The starting design was a helical minibinder of 91 residues, modelled lying against the helices of an AcrR-family DNA-binding transcriptional regulator from Blastococcus. All structures here were computed, as were the judgments of binding drawn from them; nothing was measured.

Target: MIRAVPAPEPVAPPAPPRGQPAEGDAEDRPRGRRKPRGQGIREHRRQQTRARIVDAATDLFDARGFDAVSVVEIAQRAGVVEKTVFNHFPVKEGLVFDADPPMRAALLDAVRRRPAGESVAAAAGSFVVAAVSLLGTPEAADGVARMARVIRGSRTLQVREREILGELTTSLADLIAEETAARPGQIEPWLAAHAVLGLYASLLELARDRVLAGVSGPELAAELRHQGRRGLALLQFGLAGYAKRR

Starting design: MSYKDKFKILEIALDLLEEKVKEYKKTTDKKEKKEIAEEAKDYLNFLRIMKYPVSEGKIKLKISESQKKALKEFAKKNGFSEDYVKAIEEF

The predicted pose of the binder on its target:
Amino acid sequence: MIRAVPAPEPVAPPAPPRGQPAEGDAEDRPRGRRKPRGQGIREHRRQQTRARIVDAATDLFDARGFDAVSVVEIAQRAGVVEKTVFNHFPVKEGLVFDADPPMRAALLDAVRRRPAGESVAAAAGSFVVAAVSLLGTPEAADGVARMARVIRGSRTLQVREREILGELTTSLADLIAEETAARPGQIEPWLAAHAVLGLYASLLELARDRVLAGVSGPELAAELRHQGRRGLALLQFGLAGYAKRR
Amino acid sequence: MSYKDKFKILEIALDLLEEKVKEYKKTTDKKEKKEIAEEAKDYLNFLRIMKYPVSEGKIKLKISESQKKALKEFAKKNGFSEDYVKAIEEF
């Protein structure tokens, strides 16, 4: 069975060579370029620290809700000082939404890196459907359920999530407008971006509802994909035939 | 999503991709084969995009050379873009 592996090694590598330059490299700027090994070790340790902070925050938020947990408590549980938490996460909400910042970039990357001949709607929609359907798998469901409970229990997080979706919608609309050479006043880039993010938001809430109800497994992933493909078809073919009065 | 969750979701996507390739081989209905291939393409694209985030460096997937060969043949057989074939080489 082939499995994904983390790229970097943990902070506590074997005693050999990569650990040894750390004393000098921790506090000094290298004269010109240092060997890639020293750079990789420092970045590896930073990522481990970030992971400890996220794990501590996740456990505490899951236990007591977002609003009741202070950054000081998170720092203490993670074994760091409070300043270190703020260095990684300038605002508290980031411990929930920015723990994996590449997620926002990933949707834009899916559009930018779409194969020749593929529309923005197809690329962005297909990526969204795949991403959310994977959240329905048994392996992902527990984390999704915990996150959903934390977000739904905090108005601060609910407001922040809406802001993040709005920011992503704007970024996608700007990307579409640039790539299509849209003129001022053309609404199509905004309509397309809202449609894609509306599909994403609808699927995400469905996934959260199902996992919070205790539903998981291959059937849920298949359901999310099915509903996502139906939603994408509406985007591709318009709404003219949808919900006609009999 | 934490670092562990990202690693886990990529592992899930790779496992599903492999399962869809196997399912494709066992399926005889033309319409079903096309739908399986499209699902597999979506997982392959997800892996292609999520494996190389700009800020985190590359995440190496555990995949044998024989599995890479099988995935490349599958992608070529179904007319997937060369972008997918190139991405498989870097898995």

The binder's second helix made most of the contacts. Its F46, I49 and M50 covered a nonpolar patch around target F127, its E38, E39 and D42 formed salt bridges with target R225 and R229, and its R48 hydrogen-bonded to the backbone of target R113. The first helix lay over target L134, T137 and E139, while binder Y84 rested on target P115. Each variant was made from, and compared with, the best design so far, called the template.

The variant F7→M/K62→F/D83→F ranked worse. Binder positions 7 and 62, previously without steady contacts, now met the target's N-terminal segment, and F83 lay against target P115. The pose shifted, costing binder E38 its salt bridge to target R229 and binder S81 its contact with P115. The added contacts brought no net benefit, and no single change could be blamed.

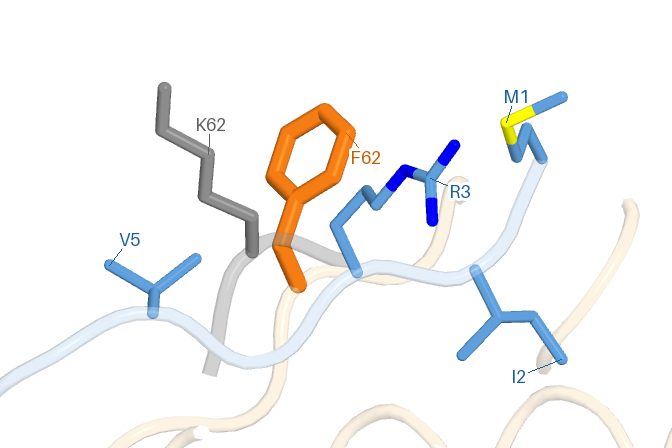
K62→F beside target R3 and V5, with the old side chain gray, the new one orange and target residues blue. Each close-up shows one of several predicted models, with close polar atoms joined by dashes; only those that persist from model to model count as bonds in the text.

I59→G left predicted affinity about the same, and the template stayed. Neither residue at this binder loop position touched the target steadily. The E38 salt bridge to target R229 was lost again, suggesting that it mattered little.

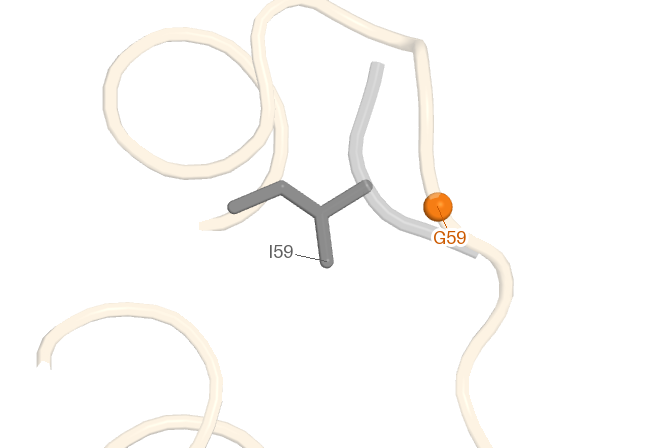
I59→G, with the old binder laid onto the new pose and no target residue near enough to draw.

With K8→H/A13→R/E56→D, predicted binding was far weaker. In the template, binder K8 had hydrogen-bonded to the backbone of target E139, A13 had sat against target L134, and E56 had only grazed the target. The variant could not be placed reliably, leaving no new contacts to interpret.

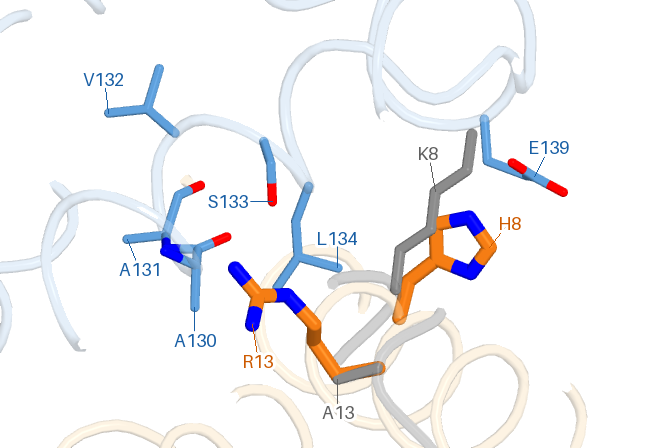
A13→R and K8→H, overlaid on the template's pose near target A130, S133, L134 and E139.

Predicted affinity fell with I49→F/M50→F, both in the binder's second helix. F49 kept isoleucine's contacts with target A106, D109, A110 and R113, and F50 reached target P102 and A106, but both lost target F127. Binder R48 also lost its hydrogen bond to the R113 backbone. Two rigid rings probably fitted this patch less well than the aliphatic pair.

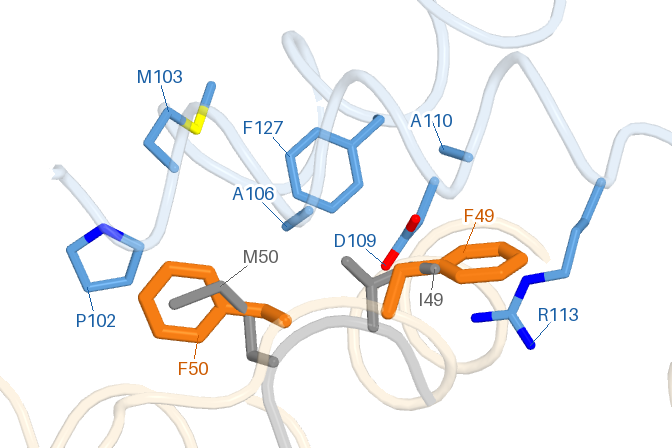
I49→F and M50→F among target P102, A106, D109, A110, R113 and F127.

A13→K ranked far worse, and no dependable pose emerged. The binder's alanine had fitted against target L134, where a long, charged side chain would presumably be crowded and cut off from water. The same problem could account for the earlier variant carrying arginine here.

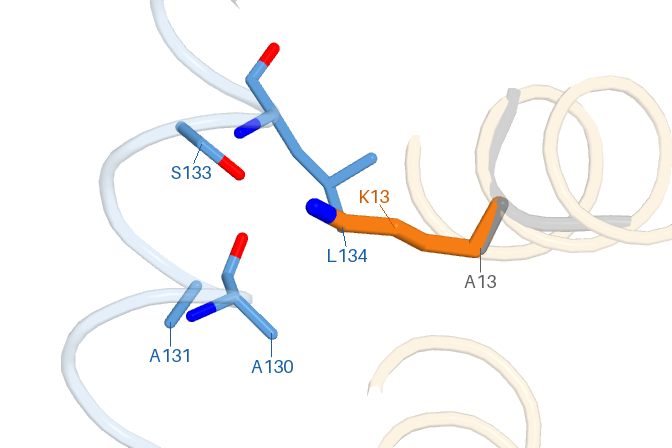
A13→K, overlaid on the template's pose beside target A130, A131, S133 and L134.

For I12→M/K62→R, the ranking was essentially unchanged, so neither change was kept. Binder M12 lay against target T137 and E139 just as isoleucine had, and R62, like the lysine before it, found no steady partner. The E38 salt bridge again disappeared at no evident cost.

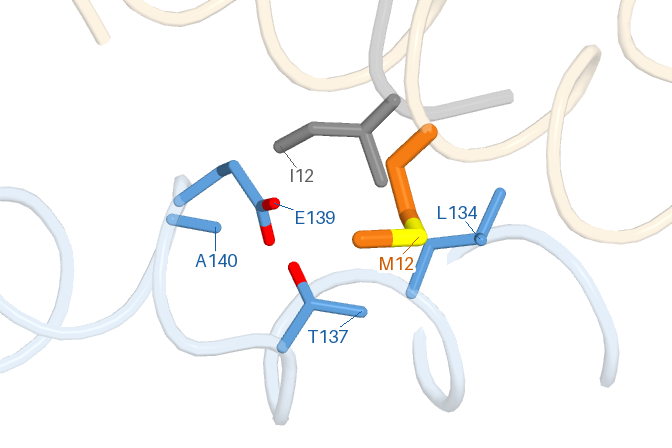
I12→M near target L134, T137, E139 and A140.

Predicted affinity rose with I12→K, and this variant became the template. Lysine kept the packing against target T137 and E139 and added a salt bridge to E139. Its hydrocarbon stem apparently did the work of isoleucine or methionine, while its amine supplied a charge that neither could. As the pose adjusted, binder I9 reached target A140 and binder D83 hydrogen-bonded to the backbone of target A116.

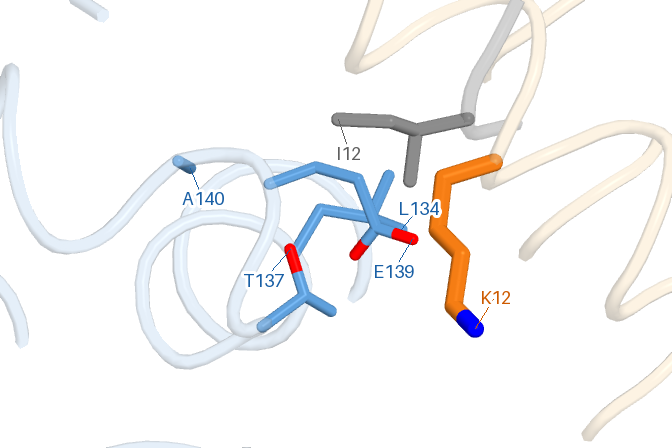
I12→K near target L134, T137, E139 and A140.

I49→T weakened predicted binding. Threonine still touched target A106, D109, A110 and F127 but no longer reached R113, and in the shifted pose binder I9 left target L134 and A140. Being smaller and more polar than isoleucine, it probably filled this largely nonpolar site less well.

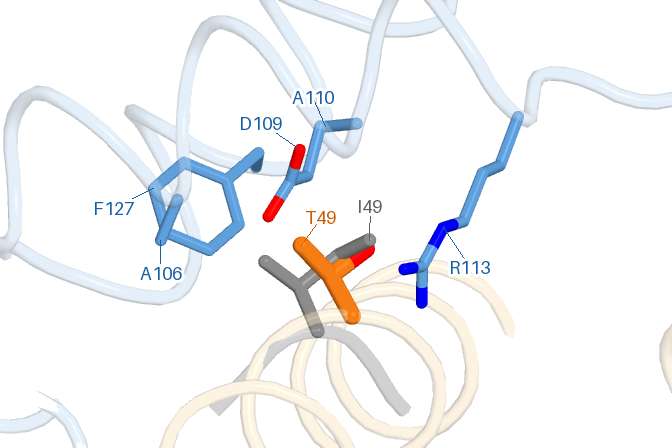
I49→T among target A106, D109, A110, R113 and F127.

Y84→R, in the binder's fourth helix, ranked worse. Tyrosine had packed against target P115 and, in the current template, hydrogen-bonded to target E118. Arginine kept the packing and formed a salt bridge with E118, but binder K41 lost its own bridge to that glutamate, and binder E38 parted from target R229. The new ion pair seems merely to have displaced an existing one.

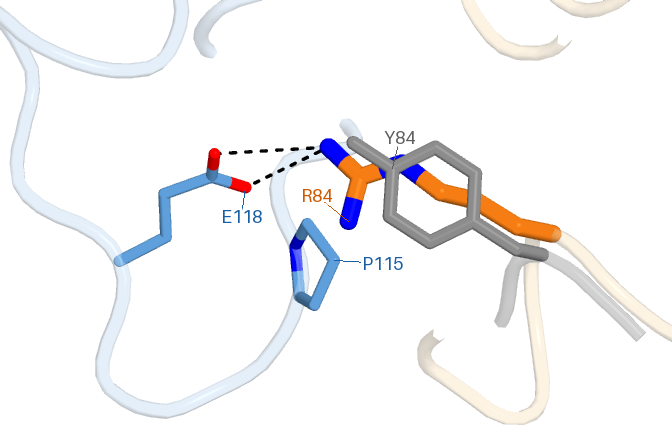
Y84→R beside target P115 and E118.

Predicted affinity fell sharply for E39→D/F46→W/R48→V, and the model found no reliable placement. Three contact points on the binder's second helix had changed together: E39 had paired with target R225, F46 had covered target F127, A130, A131 and L134, and R48 had held target R113 and P115. A shorter acid, a bulkier ring or the missing arginine could each have contributed.

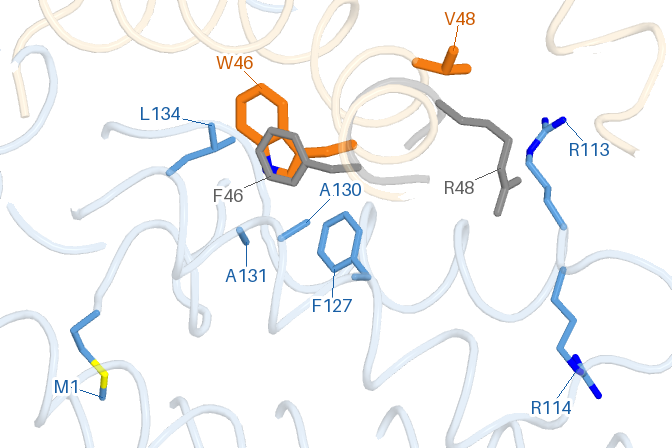
F46→W and R48→V with target R113, R114, F127, A130, A131 and L134.

Y43→F/R48→G ranked far worse and likewise gave no trustworthy pose. Binder Y43 had only brushed target A130 and S133, whereas R48 had made hydrogen bonds to target R113 and packed against P115. Glycine removes that side chain and tends to destabilize helices, making it the likelier cause, though the pair did not isolate it.

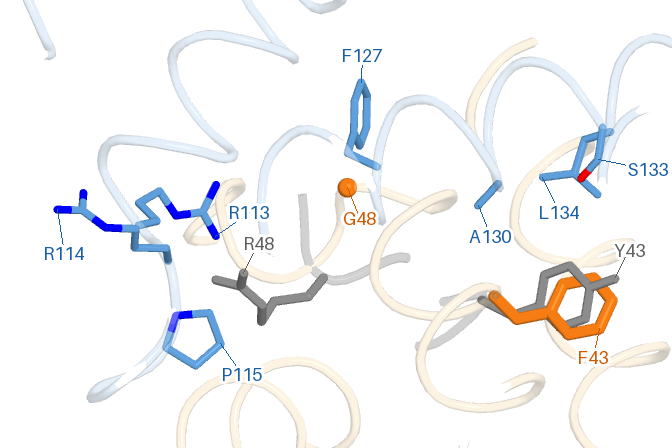
R48→G and Y43→F, overlaid on the template's pose near target R113, P115, A130 and S133.

With R48→T, predicted binding was much weaker. Threonine scarcely reached target R113, and the hydrogen bonds there and the packing on target P115 were gone. Binder Y84 also lost its bond to target E118. The arginine's contacts evidently outweighed any repulsion from the positive R113 nearby.

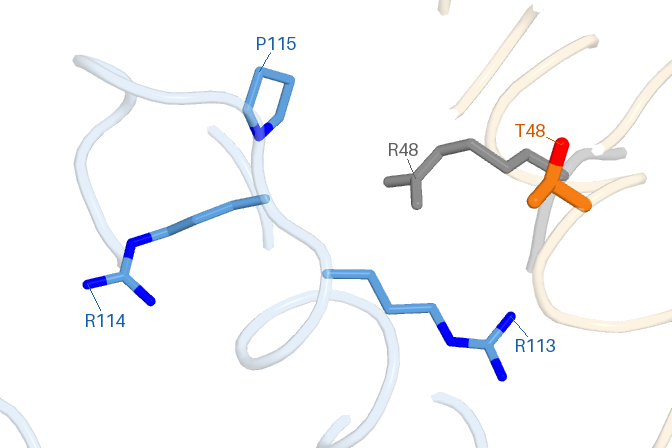
R48→T beside target R113, R114 and P115.

R48→K lowered predicted affinity steeply. Lysine kept a hydrogen bond to the backbone of target R113, but arginine's other bond to that residue and its packing on P115 were lost. Binder K41 and Y84 also let go of target E118, and binder D83 of target A116. Positive charge was therefore not enough; arginine's broad, flat guanidinium group probably helped seat the binder against this loop.

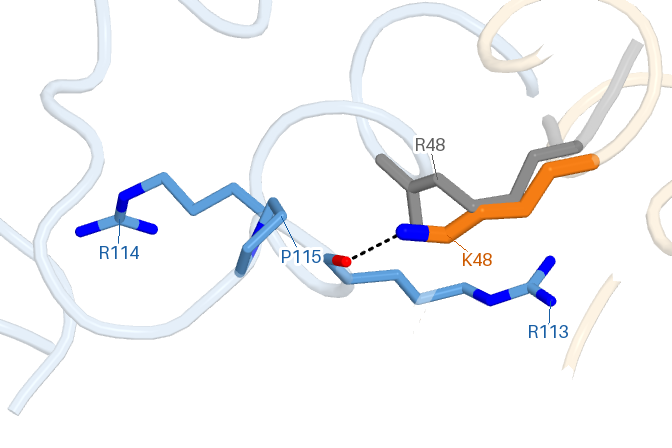
R48→K beside target R113, R114 and P115.

I9→L/E38→L/V54→L ranked better, and all three changes passed into the template. Binder L9 touched target L134 and A140 more lightly than isoleucine had. L38 lay against target R229 without glutamate's salt bridge, and L54 just reached target P102 and A105, where valine had made no steady contact. Binder Y52 also came to rest on target R113. These modest differences did not clearly explain the gain.

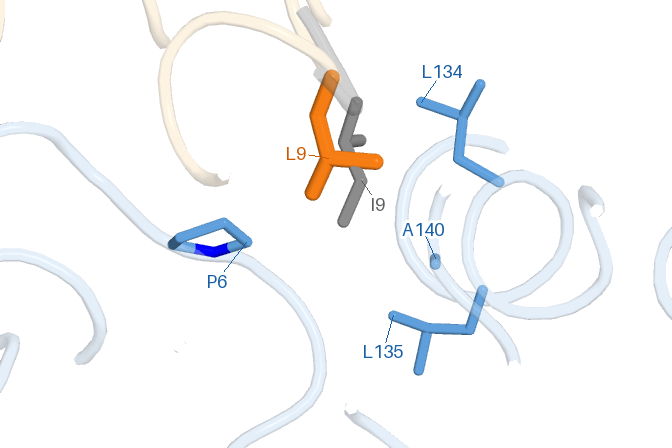
I9→L near target P6, L134, L135 and A140.

Predicted binding was stronger with K6→L/F46→Y, and both changes were kept. Binder K6 had formed a salt bridge with target D100, whereas leucine packed against target A99, P102 and M103, a nonpolar surface suited to it. Y46 kept phenylalanine's contacts with target F127, A130, A131 and L134. The binder's N-terminus also settled in, with M1 on target L135 and Y3 against target D98 and P102. The new contacts point toward L6, but neither change was tested alone.

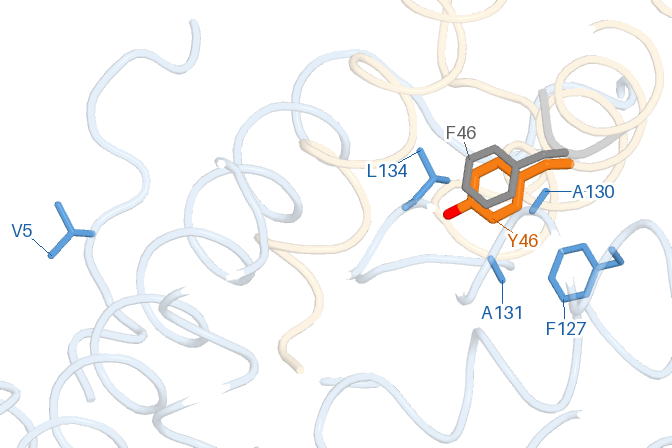
F46→Y among target V5, F127, A130, A131 and L134.

That variant was the best overall. Carrying K6→L/I9→L/I12→K/E38→L/F46→Y/V54→L, it ranked far better than the start and had a confidently predicted interface.

Final design: MSYKDLFKLLEKALDLLEEKVKEYKKTTDKKEKKEIALEAKDYLNYLRIMKYPLSEGKIKLKISESQKKALKEFAKKNGFSEDYVKAIEEF

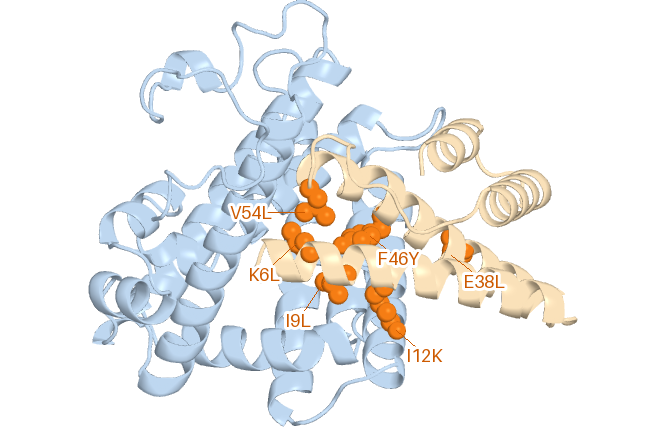
The final complex, with the target pale blue, the binder pale orange and side chains that differ from the start as orange spheres.

For this target, the predictions favor a helix that covers the patch around F127 with nonpolar side chains: phenylalanine or tyrosine at binder position 46, isoleucine at 49 and methionine at 50. They favor arginine specifically at 48, against target R113 and P115, with tyrosine at 84 alongside. On the first helix, they favor a small residue at 13 against target L134 and lysine at 12 to pair with target E139. Leucine at 6, facing target P102 and M103, and leucines at 9, 38 and 54 were supported only in combination. Acids at 39 and 42 paired with target R225 in the best model, while an acid at 38 appeared dispensable.

The predictions argue against replacing binder R48, even with lysine, and against a long, charged residue at 13, threonine at 49, or phenylalanines at both 49 and 50. They also discourage arginine at 84, which seemed to compete with binder K41 for target E118.